# Mutating an antibody Fv against a Bacillus phosphotransferase

A glutamate stood out at this site on a Bacillus phosphotransferase: it lay on an acidic helix near the end of the target sequence, within reach of both chains of the starting antibody Fv.

Target sequence: IIHRDMHLSNVIFKYNEFQGFIDFELLERNVRVFDLCYCCTSILSELYSDEELRRKWQHIISKIFEGYNKQNILMKEELQSIWYVMLSIQVIFITYFVQLKDLLKLNEEMFFWIFANKETIEELIESSVQI

Starting Fv: VH: EVHLQQSGPELVKPGASVKMSCKTSGYNFDRFSMHWMKQSHGKSLEWIGGIGLIYDKITYNQKFKVRATLTVGRSSSTAYMDLRSLTSEDSAVYYCVRTGEGSGLGLAVWGAGTTVTVSS VL: DIVLTQSPGSLTVSLGQRATISCRASESLDNYPGSYVHWYQQKPGQSPKLLIYRASNLEFGIPARFNGSGSGTDFALTINPVEADDVATYFCQQSHLRRVTFGGGTKLEIK

In silico complex, binder last:
């Protein structure tokens, strides 16, 4: 868990370099959705161990999206992409941790859990930003 | 300002169908879910169903699922409810209702209602 | 479906006094950060008006004399002090797990 936080810092640093270069509105929108999803998946890695903690995660992410949307209105296309971006982040970490069996297993399990829970995640996001 | 304009009163015979409309203005139609409520005279409210426009998800109360159909016209920012096989028990006021931002399905914006009267 | 039982069915109070309306759910509505229970006021010939959302949050434009409380299966709307304009029927509503049901209503009258 702590080990993932160190590795996630390395990923953010790489993208931080890329962001200083992006001026297009579409790319900027993709970056902010990525940041939100990265935060959400990082929290899930800390809360993945059992069903009760995963229910707590669902509430936490709904508060994150509610809070962000109040300050910066999320576009419909951005909201529709969230589930896919979460999965993409898991693919990145699966690839990154290919040599670290425990972290690889965790990120694979998170990928499939997110995949299986599309409807739940989309319902939480929808409730958080529209009601 | 947010406004929900519901269609006028309906007088129909048993067995008929009615299609009600709810024209919206003053907000982004595609960002909010729209819900429909039934209220018989002097009674409480019953939820018929709702339609979420971000993910195009429709959810029905099982009591109404066989007889009710929710649709939208996105270009006209209008929600519709078709209610079929009407009986005298369907005589009621029907509301379209938009949820409030951040309210957890709190029902913040109500139309004025469409009165449906089913008589022979 | 989650059944909401309101009590009392009608309530008569004097101006300036406290009115308390109870709403009991057939199963726990506990959720983080609060229960998805909402309160409405409806005057004759009018649409319902949202007063309280998510158990205890006051809707914009609603006077602070309206207060919601409760958790688990037991929720209450308190009006203090009661004013003449508060004569109406009050409903609780839940949206737990995206399913919606309403209580039977409570009529508030002034002596």
């Amino acid at each position: 868990i702590i080990h993932r936080d160190m590795h996630l810092s390395n990923v953010i640093f790489k993208y931080n370099e890329f962001q200083g270069f992006i001026d297009f509105e579409l790319l900027e929108r993709n970056v902010r959705v990525f940041d939100l999803c990265y935060c959400c998946t990082s929290i899930l890695s800390e809360l993945y161990s059992d069903e009760e903690l995963r229910r707590k995660w669902q509430h936490i992410i709904s508060k994150i999206f509610e809070g962000y949307n109040k300050q910066n209105i999320l576009m419909k296309e951005e909201l529709q992409s969230i589930w896919y971006v979460m999965l993409s982040i898991q693919v990145i970490f699966i690839t990154y941790f290919v040599q670290l069996k425990d972290l690889l297993k965790l990120n694979e399990e998170m990928f499939f859990w997110i995949f299986a829970n599309k409807e739940t995640i989309e319902e939480l996001i929808e409730s958080s930003v529209q009601i | 300002e947010v406004h929900l304009q519901q269609s006028g009163p309906e007088l129909v015979k048993p067995g008929a169908s009615v299609k009600m409309s709810c024209k919206t203005s003053g907000y982004n139609f595609d960002r909010f879910s729209m819900h429909w409520m039934k209220q018989s005279h002097g009674k409480s409210l019953e939820w018929i169903g709702g339609i979420g426009l971000i993910y195009d998800k429709i959810t029905y109360n099982q009591k109404f699922k066989v007889r009710a159909t929710l649709t939208v016209g996105r270009s006209s920012s209008t929600a519709y409810m078709d209610l079929r096989s009407l009986t005298s028990e369907d005589s009621a006021v029907y509301y379209c209702v938009r949820t409030g931002e951040g309210s957890g399905l709190g029902l913040a914006v109500w139309g004025a209602g469409t009165t449906v009267t089913v008589s022979s | 479906d989650i059944v909401l039982t309101q009590s009392p069915g009608s309530l008569t109070v004097s101006l300036g006094q406290r009115a308390t309306i109870s709403c009991r759910a057939s199963e726990s509505l506990d959720n983080y950060p609060g229960s998805y229970v909402h309160w409405y006021q409806q005057k004759p010939g009018q649409s319902p008006k949202l007063l309280i959302y998510r158990a205890s949050n006051l809707e914009f434009g609603i006077p602070a004399r309206f207060n919601g409380s409760g958790s688990g299966t037991d929720f209450a709307l308190t009006i203090n002090p009661v004013e003449a304009d508060d004569v109406a029927t009050y409903f609780c509503q839940q949206s737990h797990l995206r399913r919606v049901t309403f209580g039977g209503g409570t009529k508030l009258e002034i002596k």

All structures and binding effects described here were predicted by computation, and none was measured in an experiment. Antibody residues carry H: (heavy) or L: (light), and target residues have no prefix. Numbering runs sequentially along each chain.

That glutamate, E126, initially touched H:I54 and H:Y55 and, like E123, formed a salt bridge with L:R98. Elsewhere, the heavy chain met N69, K76, L79, Q80 and the terminal Q130 and I131, while the light chain rested on H59. Each trial modified the best design so far, called the template.

## 1. Position H:101

The first mutation was E to M at position H:101 in CDR-H3, where the glutamate had rested against I131. The variant was predicted to bind more tightly and became the template. Methionine kept that contact and also reached Q130. Removing a negative charge near an acidic stretch of the target may have helped, as may the added packing.

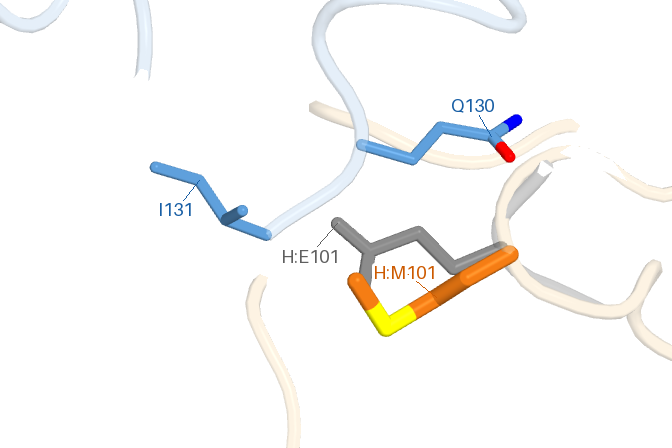
E to M at position H:101 beside Q130 and I131, with the old binder laid onto the new pose (old side chain gray, new one orange, target residues blue). Each close-up shows one of several predicted models, with close polar atoms joined by dashes; only those that persist from model to model count as bonds in the text.

## 2. Positions H:53, L:36, L:97 and L:98

This trial combined L to N at position H:53, Y to R at L:36, L to P at L:97 and R to Q at L:98. The backbone of H:L53 had hydrogen-bonded to K76, and L:R98 had paired with E123; the other two had no stable target contact.

The calculation strongly disfavored the set, and the template was retained. The variant could not be placed reliably on the target, so no single mutation could be blamed.

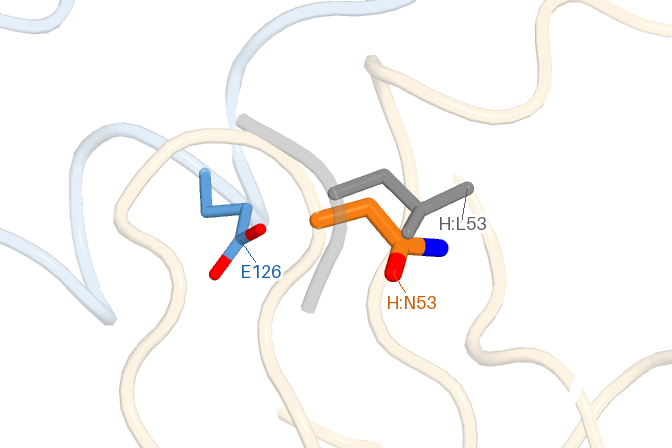
L to N at position H:53, shown with E126.

## 3. Position L:98

In CDR-L3, R to W at position L:98 replaced the arginine that lay against E123 and formed a salt bridge with it. Predicted binding was essentially unchanged, and the template stayed. Tryptophan only grazed E123, which suggested that the salt bridge was dispensable in this setting.

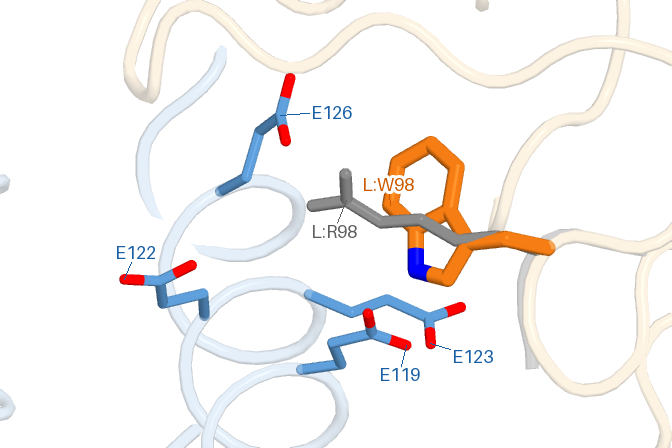
R to W at position L:98, with E119, E122, E123 and E126.

## 4. Position L:31

The mutation N to S at position L:31 altered a CDR-L1 residue with no persistent target contact. The modelled interaction got weaker, and asparagine was kept. Serine made no lasting contact either, but neighboring L:Y32 lost its packing against H59. The asparagine may have helped shape the loop that presented this tyrosine.

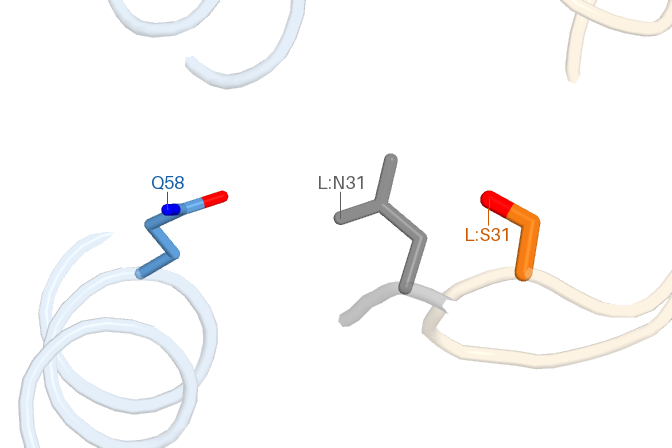
N to S at position L:31, shown with Q58.

## 5. Position L:33

In the same loop, P to G at position L:33 removed a ring that had rested on H59. This was predicted to impair binding and was not adopted. Glycine scarcely reached H59, and L:Y32 traded its contact with R55 for Q58 and L124. Exchanging rigid proline for flexible glycine probably loosened the loop as well as removing contact surface.

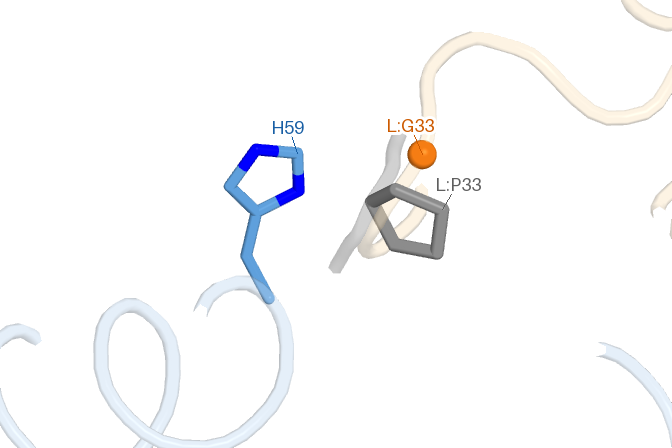
P to G at position L:33 beside H59.

## 6. Positions H:32, H:55, H:57 and L:98

The mutations were F to S at position H:32, Y to F at H:55, K to M at H:57 and R to K at L:98. H:F32 had leaned on Q130, while H:Y55 had contacted L79, Q80 and E122 and hydrogen-bonded to the L79 backbone. H:K57 had brushed E119 and E122, and L:R98 had paired with E123.

The variant came out behind in the prediction and was set aside. H:F55 lost the hydrogen bond but added I125 and E126, H:M57 met E123, and L:K98 preserved the salt bridge. However, H:S32 hardly touched Q130, H:R31 lost a hydrogen bond to the V129 backbone, and H:D56 lost its salt bridge with K76. These losses plausibly outweighed the gains, although no mutation was isolated.

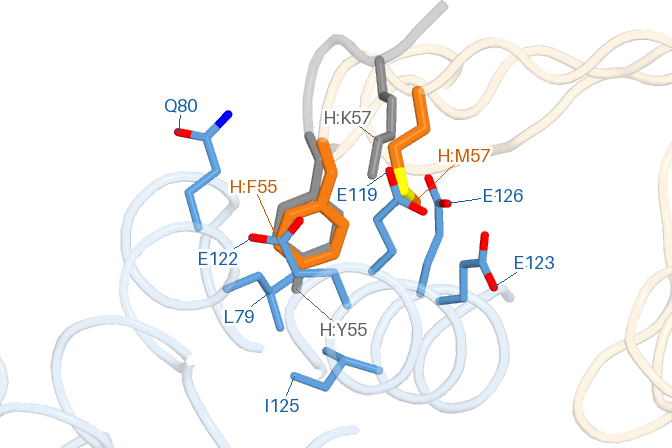
Y to F at position H:55 and K to M at H:57, with L79, Q80, E119, E122, E123, I125 and E126.

## 7. Positions H:32, H:56, H:102 and L:32

Here F to G at position H:32 accompanied D to P at H:56, G to L at H:102 and Y to N at L:32. In the template, H:F32 touched Q130, H:D56 bonded to K76 and Q80, H:G102 skimmed S127 and Q130, and L:Y32 lay across R55, K56 and H59.

The variant was predicted to bind far more weakly and was dropped. No dependable pose emerged. Losing two aromatic side chains and a salt bridge could have contributed, as could altered loop shapes.

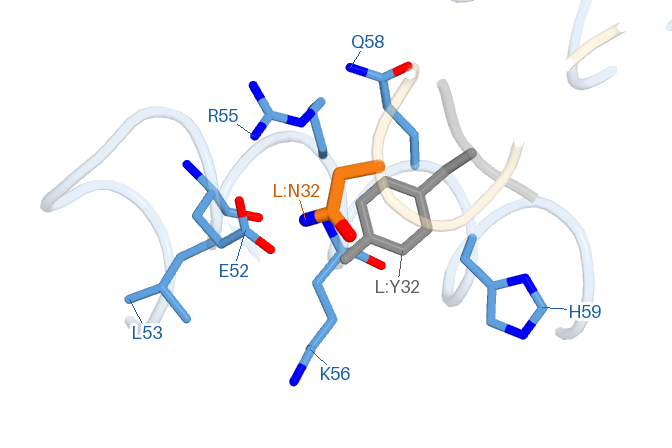
Y to N at position L:32 near R55, K56, Q58 and H59, with the variant laid onto the earlier design's pose.

## 8. Positions H:33 and H:101

This trial paired S to D at position H:33, in CDR-H1, with M to G at H:101. The serine had only grazed E126 and Q130, whereas the methionine had packed against Q130 and I131.

The calculation favored the pair, and both mutations entered the template. H:G101 formed a backbone-to-backbone hydrogen bond with Q130. New hydrogen bonds also linked H:R31 to N69 and L:Y32 to H59, and H:Y55 regained E126, although L:Y32 left R55. Glycine may have let CDR-H3 approach more closely, offsetting the likely repulsion between H:D33 and nearby E126, but the two mutations were not tested separately.

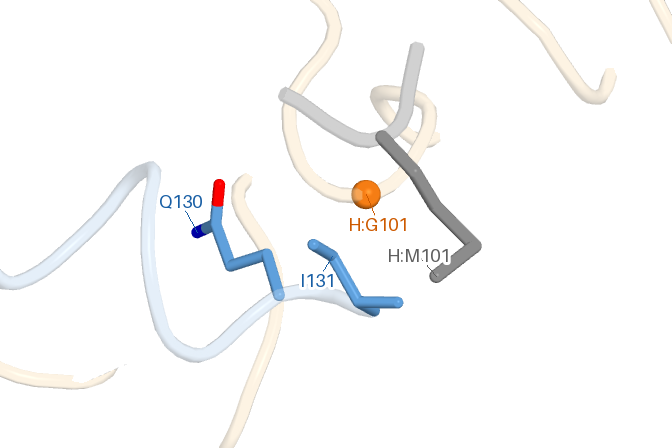
M to G at position H:101, with Q130 and I131.

## 9. Positions H:31 and H:101

Next came R to M at position H:31 with G to F at H:101. The arginine had hydrogen-bonded to N69 and the L74 backbone and had touched V129. Both residues had bonded to Q130 through their own backbones.

The modelled interaction got much weaker, leaving the template in place. The pose was too uncertain to interpret. Methionine lacks arginine's side-chain hydrogen-bond donors, and phenylalanine might have crowded Q130; either could have mattered.

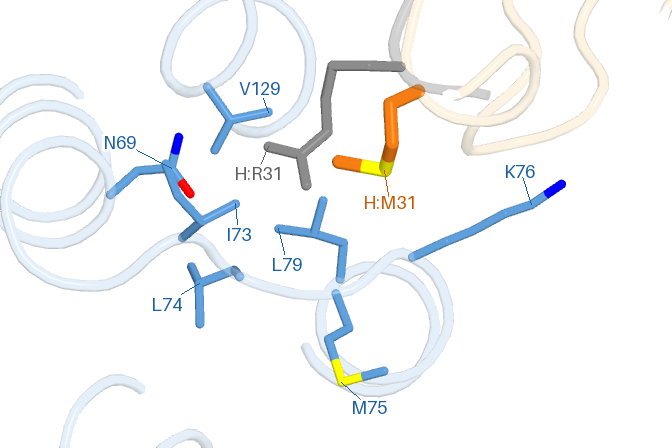
R to M at position H:31, with N69, I73, L74, M75, K76, L79 and V129.

## 10. Positions H:32, H:52, H:54 and H:99

The heavy chain received F to L at position H:32, G to L at H:52, I to L at H:54 and T to S at H:99. H:F32 had contacted Q130, and H:I54 had sat against L79 and E126, its backbone bonded to Q80. H:G52 and H:T99 had lightly touched E126 and Q130, respectively.

Together they were predicted to impair binding severely, and none was kept. With no trustworthy pose, contacts offered no explanation.

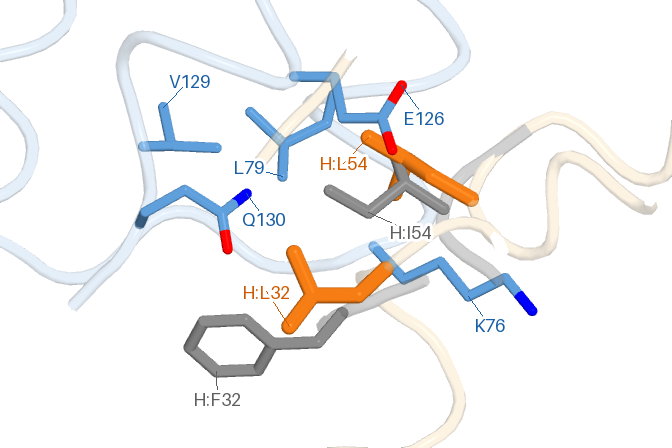
I to L at position H:54 and F to L at H:32, with K76, L79, E126, V129 and Q130.

## 11. Position H:52

G to L at position H:52 was then tried alone, replacing the CDR-H2 glycine at the edge of E126. The calculation disfavored it, so glycine remained. Leucine found no stable partner. H:Y55 lost L79 and E126, shifting its hydrogen bond to the E122 backbone, while H:G102 gained a backbone bond to Q130. The added bulk probably displaced CDR-H2, which might explain part of the larger loss in trial 10.

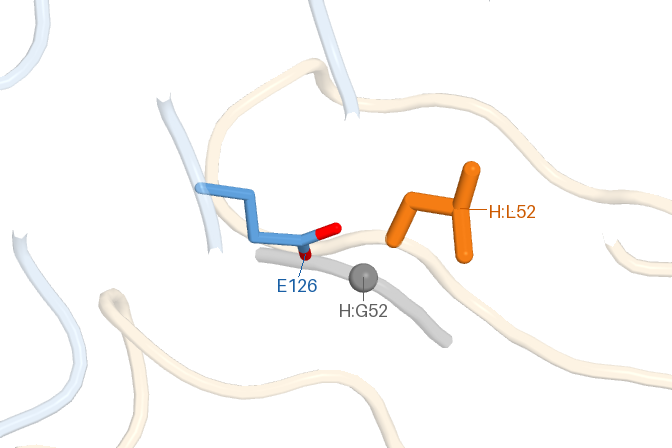
G to L at position H:52, shown with E126.

## 12. Position L:98

R to I at position L:98 replaced an arginine that by now touched E123 and formed a salt bridge with E126. The variant came out far behind in the prediction and was discarded. Isoleucine lay against E119 and E123, and L:Y32 lost a hydrogen bond to H59. A branched, nonpolar side chain may have suited these glutamates poorly. Lost charge alone seemed an insufficient reason, since tryptophan had been tolerated.

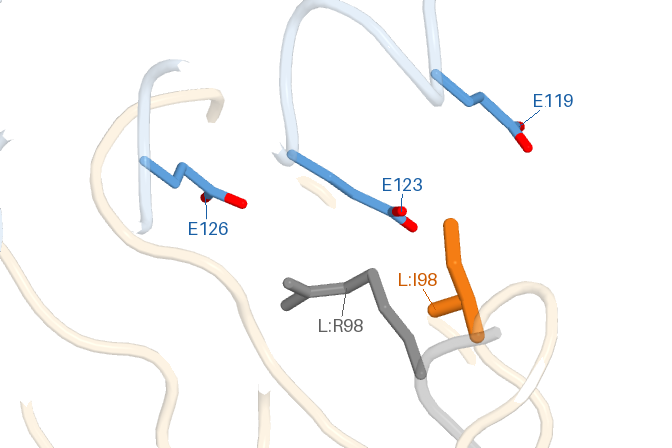
R to I at position L:98, with E119, E123 and E126.

## 13. Positions H:33, H:101, L:32 and L:98

This set comprised D to Q at position H:33, G to Q at H:101, Y to D at L:32 and R to P at L:98. H:D33 had sat near E126, and H:G101 had bonded to Q130. L:Y32 had engaged H59 and L124, and L:R98 had engaged E123 and E126.

The prediction was about level, and the template was unchanged. H:Q33 packed against and hydrogen-bonded to E126, and the H:G102 backbone bonded to Q130. Meanwhile, H:Q101 made only glancing contacts, L:D32 kept just its packing on H59, and L:P98 had no stable partner. Relieving repulsion at E126 may have balanced these losses.

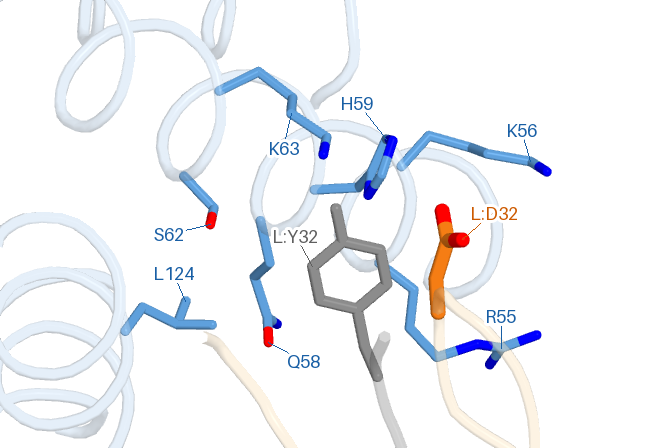
Y to D at position L:32, with R55, K56, Q58, H59, S62, K63 and L124.

## 14. Positions H:33, H:55, H:104 and L:98

D to R at position H:33 was combined with Y to F at H:55, G to E at H:104 and R to W at L:98. H:D33 had faced the like charge of E126, and H:Y55 had bonded to the L79 backbone while touching L79, Q80, E122 and E126. H:G104 had no lasting contact, and L:R98 had met E123 and E126.

The variant was predicted to bind much more tightly and became the template. H:R33 formed a salt bridge with E126, and H:F55 gave up its hydrogen bond but added I125. L:W98 spread across E119, E122, E123 and E126, hydrogen-bonding to E126 and, through its backbone, to E123. H:E104 found no steady partner. Elsewhere, H:T99 bonded to Q130, L:P33 met H59 and L:L97 met E119, while L:Y32 lost a hydrogen bond to H59.

Arginine at H:33 may have taken over the pairing with E126, allowing tryptophan to cover the helix. This remained an inference, since the four mutations arrived together.

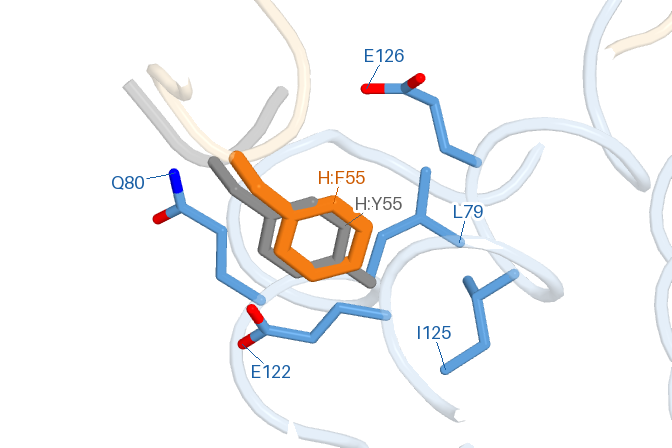
Y to F at position H:55, with L79, Q80, E122, I125 and E126.

## The resulting design and the target's preferences

The trial 14 design was the best overall and was predicted to bind far more tightly than the start. It carried the new residues H:R33, H:F55, H:G101, H:E104 and L:W98.

Final Fv: VH: EVHLQQSGPELVKPGASVKMSCKTSGYNFDRFRMHWMKQSHGKSLEWIGGIGLIFDKITYNQKFKVRATLTVGRSSSTAYMDLRSLTSEDSAVYYCVRTGGGSELGLAVWGAGTTVTVSS VL: DIVLTQSPGSLTVSLGQRATISCRASESLDNYPGSYVHWYQQKPGQSPKLLIYRASNLEFGIPARFNGSGSGTDFALTINPVEADDVATYFCQQSHLWRVTFGGGTKLEIK

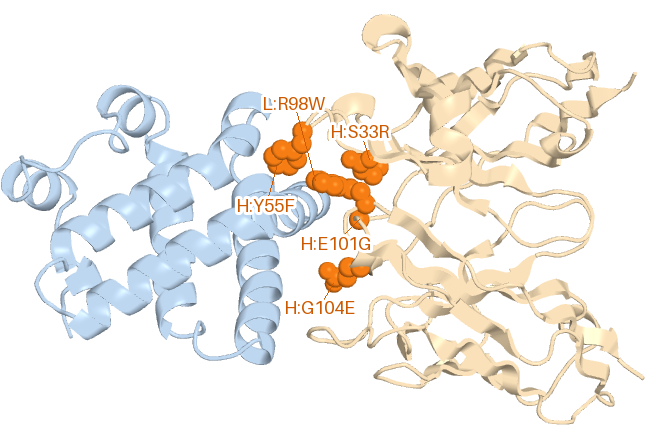
The whole final complex, with the target pale blue, the binder pale orange and side chains that differ from the start as orange spheres.

At the acidic helix, the predictions favored a combination: a positive side chain at H:33 facing E126, a broad aromatic hydrogen-bond donor at L:98, and hydrophobic H:54 and H:55 spanning L79 and E126. Context mattered, because L:W98 alone changed little and H:F55 also appeared in a disfavored set.

Around this core, the favored model paired H:D56 with K76 and H:K57 with E119. It used the donors of H:R31 at N69 and the L74 backbone, and placed aromatic rings at H:32 against Q130 and at L:32 against H59. These preferences rested on modelled contacts or combined mutations. At H:101, methionine was preferred to glutamate, and glycine served in the best design.

The calculation disfavored isoleucine at L:98, leucine in place of H:G52, serine in place of L:N31 and glycine in place of L:P33. The last three results argued for preserving residues that probably shape the contacting loops, even when they make little contact themselves.